# Nanobody variants against regulatory protein Spx

The target is regulatory protein Spx from Burkholderiales.

Target sequence: MWLRYHASMIHVFGIPNCETVKKARAWLEAHGVAYTFHDFKKQGVPTERLDAWLAALGWEALLNRRGTTWRQLDDATRAGVTDGASARALMLAKPSVIRRPVVDWGDRITAGFDPDDWARHATRR

Starting nanobody, numbered sequentially along the chain: QLQLVESGGGLVQAGGSMRLSCAASRNVIFAYLGWHRQAPGKQRELVAKIENGELTYADSVKGRFTISRDNTKNTVYLQMNSLKVEDTAVYYCAALIAETYVLYWGQGTQVTVSS

A model of the two together, with the target as the first chain:
Amino acid sequence: MWLRYHASMIHVFGIPNCETVKKARAWLEAHGVAYTFHDFKKQGVPTERLDAWLAALGWEALLNRRGTTWRQLDDATRAGVTDGASARALMLAKPSVIRRPVVDWGDRITAGFDPDDWARHATRR
Amino acid sequence: QLQLVESGGGLVQAGGSMRLSCAASRNVIFAYLGWHRQAPGKQRELVAKIENGELTYADSVKGRFTISRDNTKNTVYLQMNSLKVEDTAVYYCAALIAETYVLYWGQGTQVTVSS
């Protein structure tokens, strides 16, 4: 049995061909961080985990309004996203609007790739 | 495309010293340069890294190992002093290219510390 550090397994969620997700995974591997990867396209968005992410981050931080998927929505659909419940419904229907990667560190959830923040957090485990 | 070539490994007695070298085939900006090792029956672990100008060491090697870089030779070094039998492993060089975040690994060099 191999343990790299403490008991918590790190879980990474996203779309494998996304450039930000590729960079984040390369960073984790360069730093010797063991992790699981959950592919939204193959496995869908896990609803219980999505609820935890919304609670931890808030829907505005989790929603990627700068990406192509968001920008290609019709005006009525975009205007209908006004709270956590409406954002949740959209994220289940169109996982690409979720800011990626989502990373569950065990004691913290993050969205997006921030190597400076990750270096500070990962070295404190 | 980047090639990393490790050298300097071999057999050394406990308490001895050894220096590993990792030559990079291109002069590029790196987001990360590091040494990892894999002992028999264990997972690969980070030993030392240079990232954002900062040097970081695993607790097991602090005070004994020093990572350094010679930019003129495009080479990263790992100076290993006060070697212990538990330092026996295959040592790998790793690099992330700053522009692309593509991760490259060397082929590894064996370090064996005998009592």

Every structure and binding effect here is a computer model's prediction, not a measurement.

## CDR3 and the target's helical surface

Trial 1. The binder's L103, in CDR3, rests against the target's E29 and A30. What does L103->N do?

Result: Predicted affinity is lower, so the starting design remains the current lead. The variant cannot be placed reliably on the target, leaving its contacts unknown. Asparagine is close to leucine in size, but its polar amide probably suits the methyl group of A30 less well.

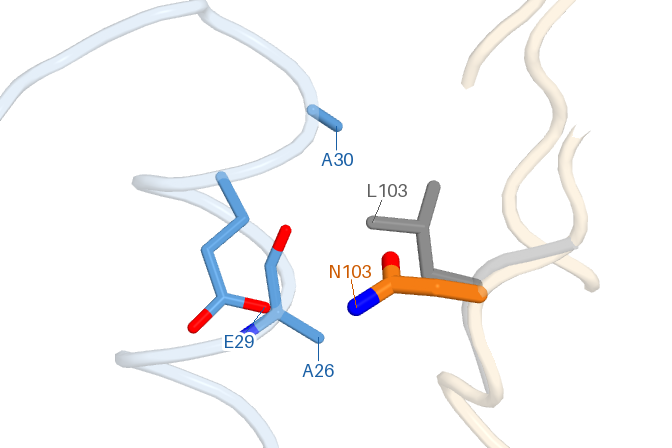
L103->N overlaid on the lead's pose, with the old side chain gray, the new one orange and target residues A26, E29 and A30 blue. Dashes in these pictures mark polar contacts in a single prediction; some don't hold up in repeat predictions, and the text doesn't count them.

Trial 2. Also in CDR3, Y101 lies against the target's K23 and F113. How does Y101->I fare?

Result: The mutation is expected to reduce affinity and is dropped. No dependable binding arrangement emerges. Isoleucine is hydrophobic, but may lack the reach and flat face needed to cover both target residues.

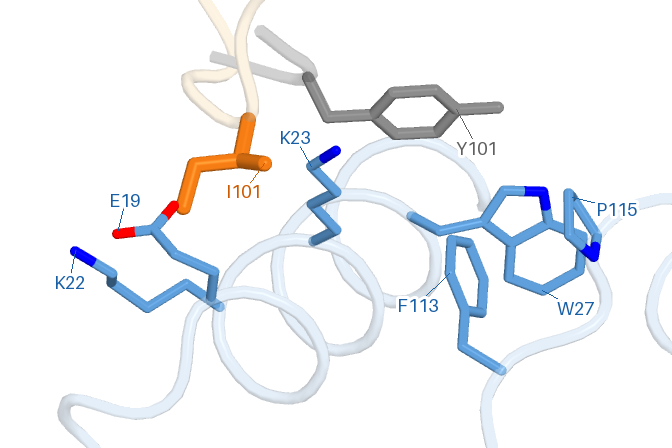
Y101->I overlaid on the lead's pose, with target residues including K23, W27 and F113.

## CDR2 near the target's H31 and W2

Trial 3. E51, in CDR2, forms a hydrogen bond with the target's H31. What follows from E51->N?

Result: This variant is inferior by the score, and the current lead stands. Its position on the target is uncertain. The shorter, neutral asparagine may be a poorer partner for the histidine.

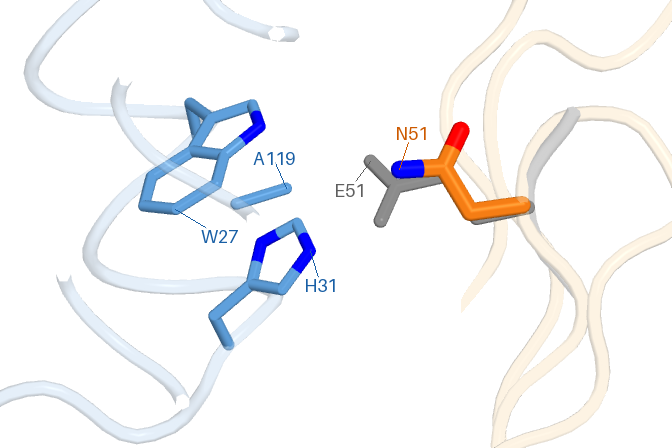
E51->N overlaid on the lead's pose, beside target residues W27, H31 and A119.

Trial 4. T56, also in CDR2, has no consistent contact with the target. What happens with T56->S?

Result: Predicted affinity is much higher, and this variant becomes the current lead. Serine keeps the hydroxyl, sheds a methyl group and only grazes the target's W2. So faint a contact does not explain the gain.

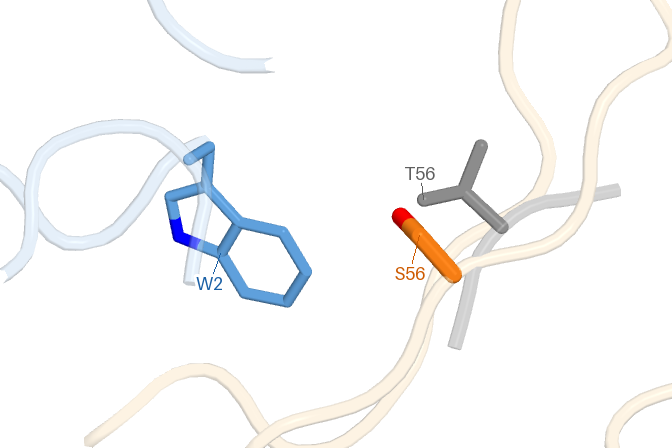
T56->S with target residue W2.

Trial 5. In the new lead, the binder's E51 hydrogen-bonds to the target's W27 and H31 and also leans on H31. What does E51->S do?

Result: The modelled interface deteriorates, so E51 stays. Serine still hydrogen-bonds to H31, but loses the packing against it and the bond to W27. A hydrogen bond alone apparently cannot replace glutamate's length or charge.

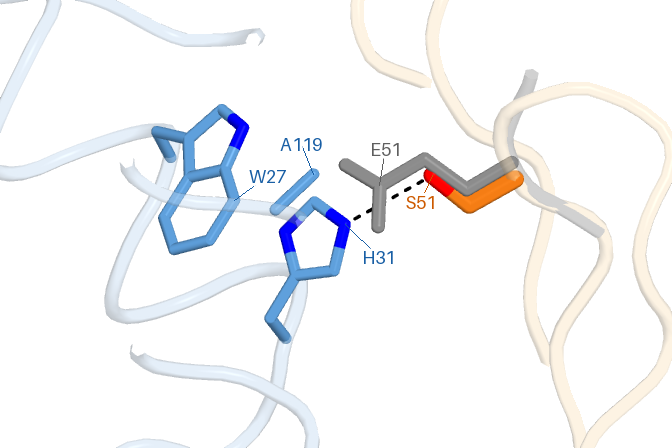
E51->S with target residues W27, H31 and A119.

## Around the target's helix from A26 to H31

Trial 6. The binder's L103 now touches the target's A26, E29 and A30. How does L103->P compare?

Result: It is far inferior by the score and is set aside. The model offers no trustworthy placement. Proline has less reach than leucine and restricts the backbone, so it may both remove packing and distort CDR3.

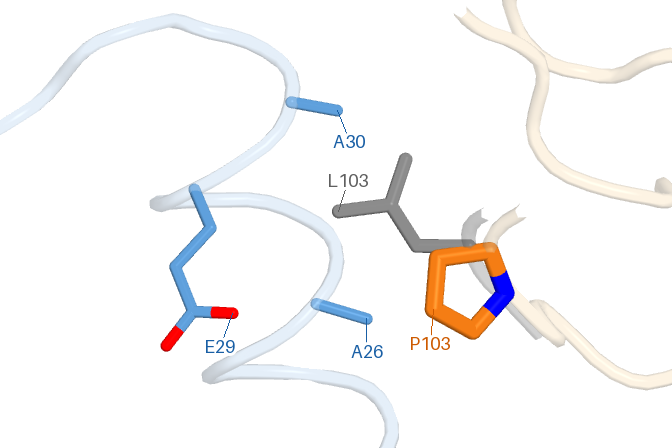
L103->P with target residues A26, E29 and A30.

Trial 7. What if L103->D replaces the same binder leucine, beside the target's A26, E29 and A30?

Result: Predicted affinity is much lower, and leucine is retained. The contacts cannot be read with confidence. Aspartate would bring a negative charge to two alanines and might also repel E29.

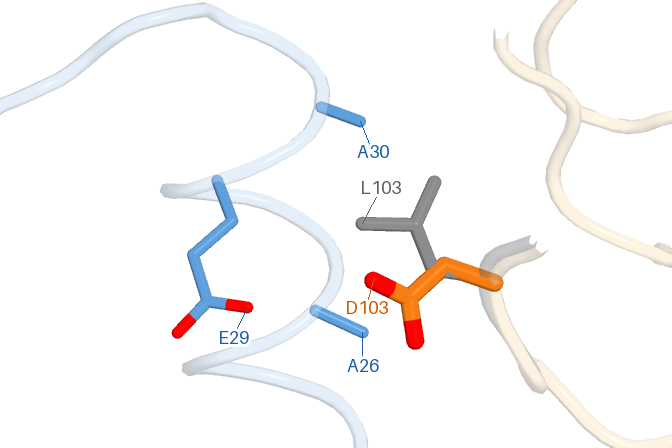
L103->D overlaid on the lead's pose, beside target residues A26, E29 and A30.

Trial 8. The binder's E51 has the target's W27 and H31 as hydrogen-bond partners. What is the effect of E51->L?

Result: This mutation is expected to reduce affinity sharply and is not kept. The bound arrangement is unresolved. Leucine's side chain cannot form hydrogen bonds, which may be why it costs more than asparagine or serine.

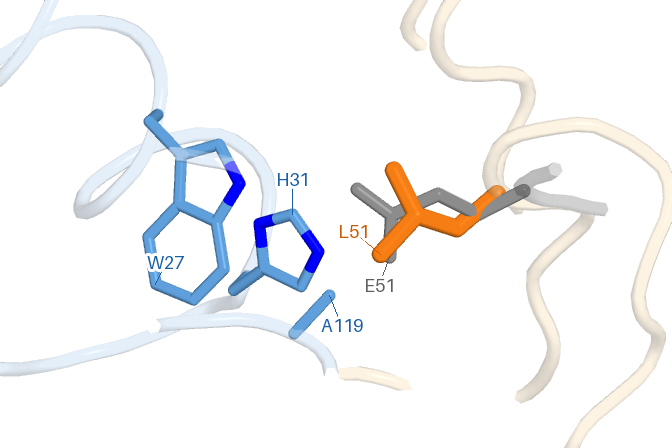
E51->L overlaid on the lead's pose, beside target residues W27, H31 and A119.

Trial 9. L96, in CDR3, sits against the target's A26 and A30. What comes of L96->T?

Result: The modelled interface deteriorates badly, leaving the current lead in place. No reliable complex is predicted. Threonine is shorter and more polar, and probably covers the alanines poorly.

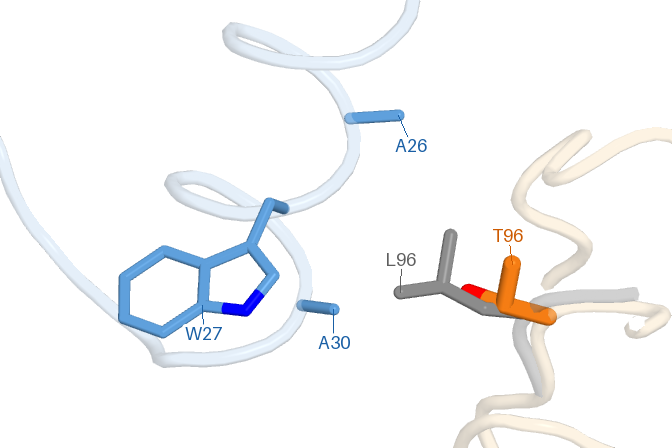
L96->T overlaid on the lead's pose, beside target residues A26, W27 and A30.

## Contacts across the binder's loops

Trial 10. Y57, in CDR2, just brushes the target's W2. What does Y57->H do?

Result: Predicted affinity is about the same, and the lead keeps Y57. Histidine touches W2 just as lightly, suggesting that neither ring contributes much.

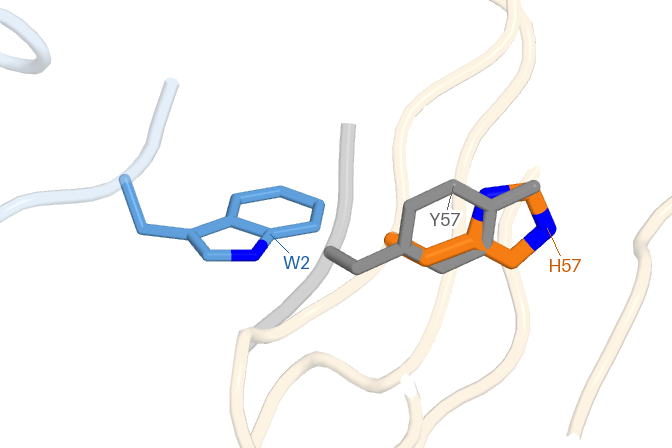
Y57->H with target residue W2.

Trial 11. Y32, in CDR1, contacts the target's A30 and H31 and hydrogen-bonds to the backbone of A30. How does Y32->L fare?

Result: The modelled interface improves greatly, and the current lead now carries L32 alongside S56. Leucine keeps both packing contacts without the hydrogen bond. In the binder's framework, H36 trades its own bond to the A30 backbone for packing against that residue, and L46 gains contact with the target's G32. The smaller side chain may let the surfaces settle together more snugly.

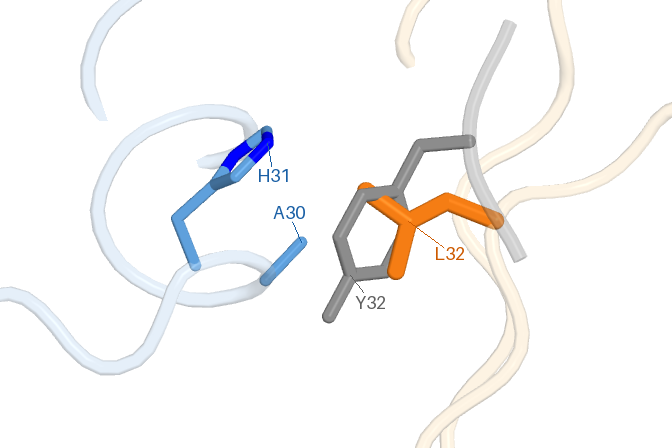
Y32->L with target residues A30 and H31.

Trial 12. The binder's L103 still meets the target's A26, E29 and A30. What happens with L103->K?

Result: By the score, the variant is far inferior, and it is discarded. Its placement is uncertain. Lysine could in principle pair with E29, but the losses with asparagine, proline, aspartate and lysine suggest that leucine's nonpolar bulk matters more.

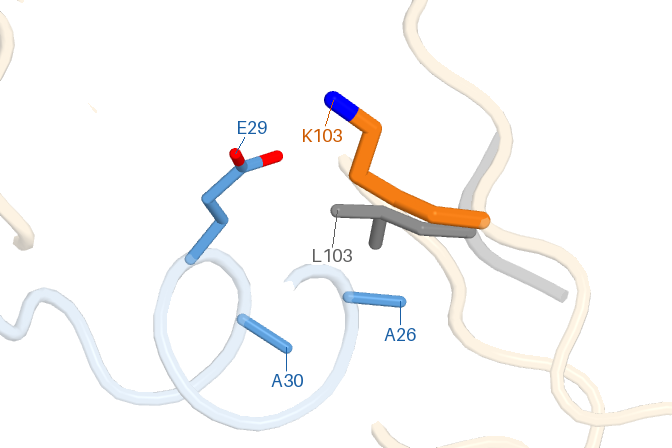
L103->K overlaid on the lead's pose, beside target residues A26, E29 and A30.

Trial 13. A58, in CDR2, rests on the target's W2. What follows from A58->P?

Result: The two designs are roughly level by the score, so A58 stays. Proline also rests on W2, while the binder's D59 loses its salt bridge to the target's R4. That bridge may contribute little, or its loss may be offset.

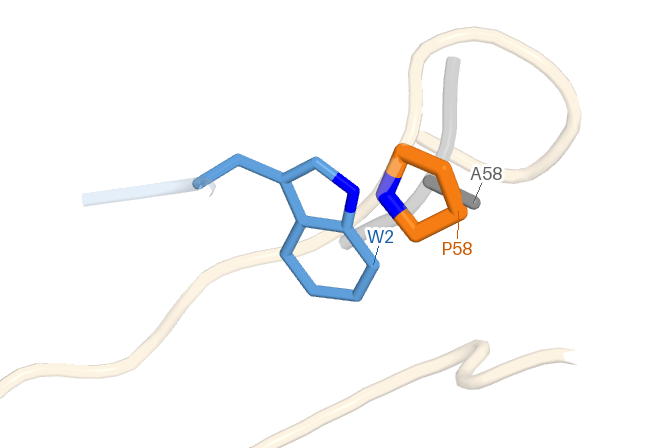
A58->P with target residue W2.

## CDR3 around the target's W27

Trial 14. In the current lead, the binder's L96 contacts the target's A26, W27 and A30. What does L96->D do?

Result: Predicted affinity is far lower, and the mutation is rejected. The model settles on no convincing arrangement. Burying a carboxylate against this nonpolar patch would probably cost favorable interactions with water.

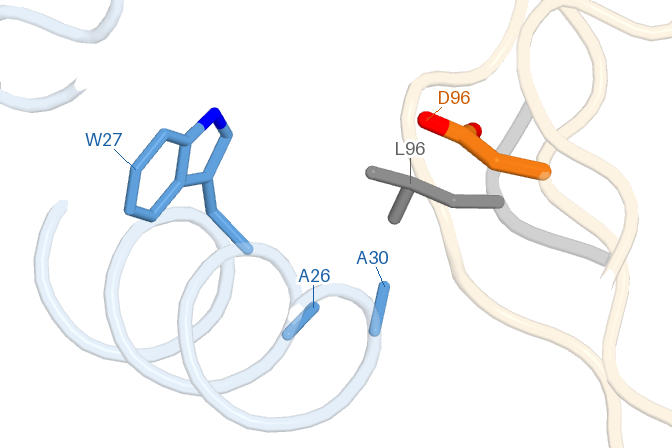
L96->D overlaid on the lead's pose, beside target residues A26, W27 and A30.

Trial 15. How does L96->R fare, replacing the same binder leucine next to the target's A26, W27 and A30?

Result: Arginine is expected to reduce affinity greatly, so L96 remains. Again the contacts are undetermined. Together with threonine and aspartate, this long, charged residue suggests that the site needs a hydrophobic side chain of about leucine's size.

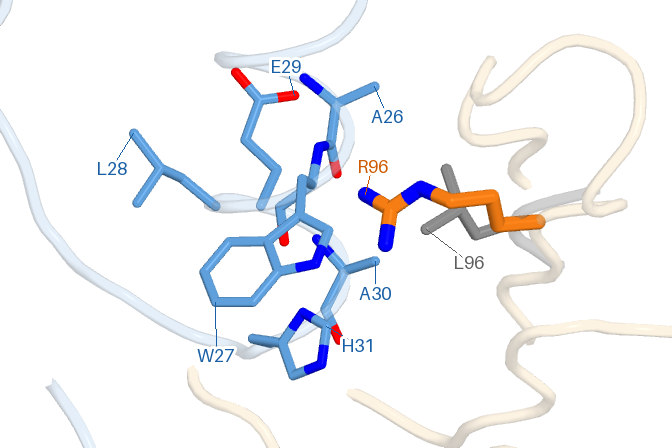
L96->R overlaid on the lead's pose, beside target residues A26 through H31.

Trial 16. The binder's Y101 now lies against the target's K23, W27 and F113. What is the effect of Y101->F?

Result: Predicted affinity is essentially unchanged, and the lead keeps Y101. Phenylalanine preserves those contacts and adds the target's P115, while the binder's L46 loses touch with the target's G32. Given the earlier loss with isoleucine, the aromatic ring seems to matter more than the hydroxyl.

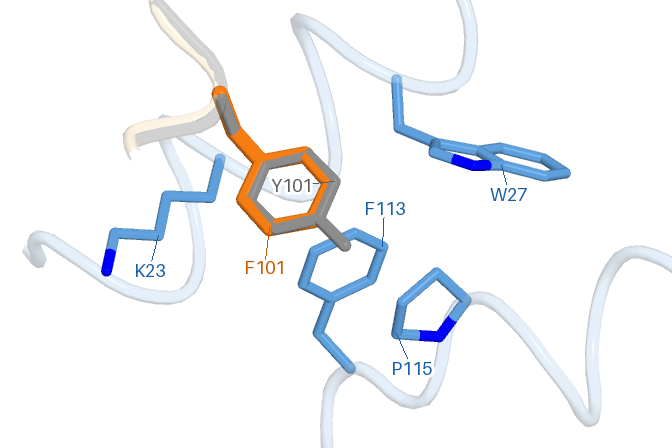
Y101->F with target residues K23, W27, F113 and P115.

## The whole interface

The best design in the series carries T56->S and Y32->L. It is far superior to the start by the score, and its interface is predicted with confidence.

Final sequence: QLQLVESGGGLVQAGGSMRLSCAASRNVIFALLGWHRQAPGKQRELVAKIENGELSYADSVKGRFTISRDNTKNTVYLQMNSLKVEDTAVYYCAALIAETYVLYWGQGTQVTVSS

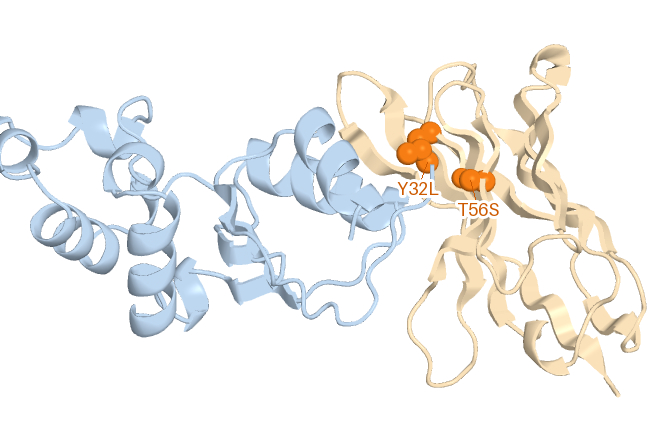
The final complex, with the target pale blue, the binder pale orange and the side chains changed by T56->S and Y32->L as orange spheres.

The predictions favor a binder that covers the target's A26, W27 and A30 with nonpolar side chains. Leucine suits binder positions 96 and 103, and it outperforms tyrosine at 32 despite giving up a hydrogen bond. Position 101 appears to need an aromatic ring against the target's K23, W27 and F113.

In CDR2, the predictions favor glutamate at 51, hydrogen-bonded to the target's H31, and serine at 56, which rests against the target's W2 in the final model. Histidine at 57 and proline at 58 are tolerated without benefit.

The changes to avoid, by these predictions, are polar or charged residues at binder positions 96 and 103, proline at 103, loss of the ring at 101, and shorter, uncharged side chains at 51.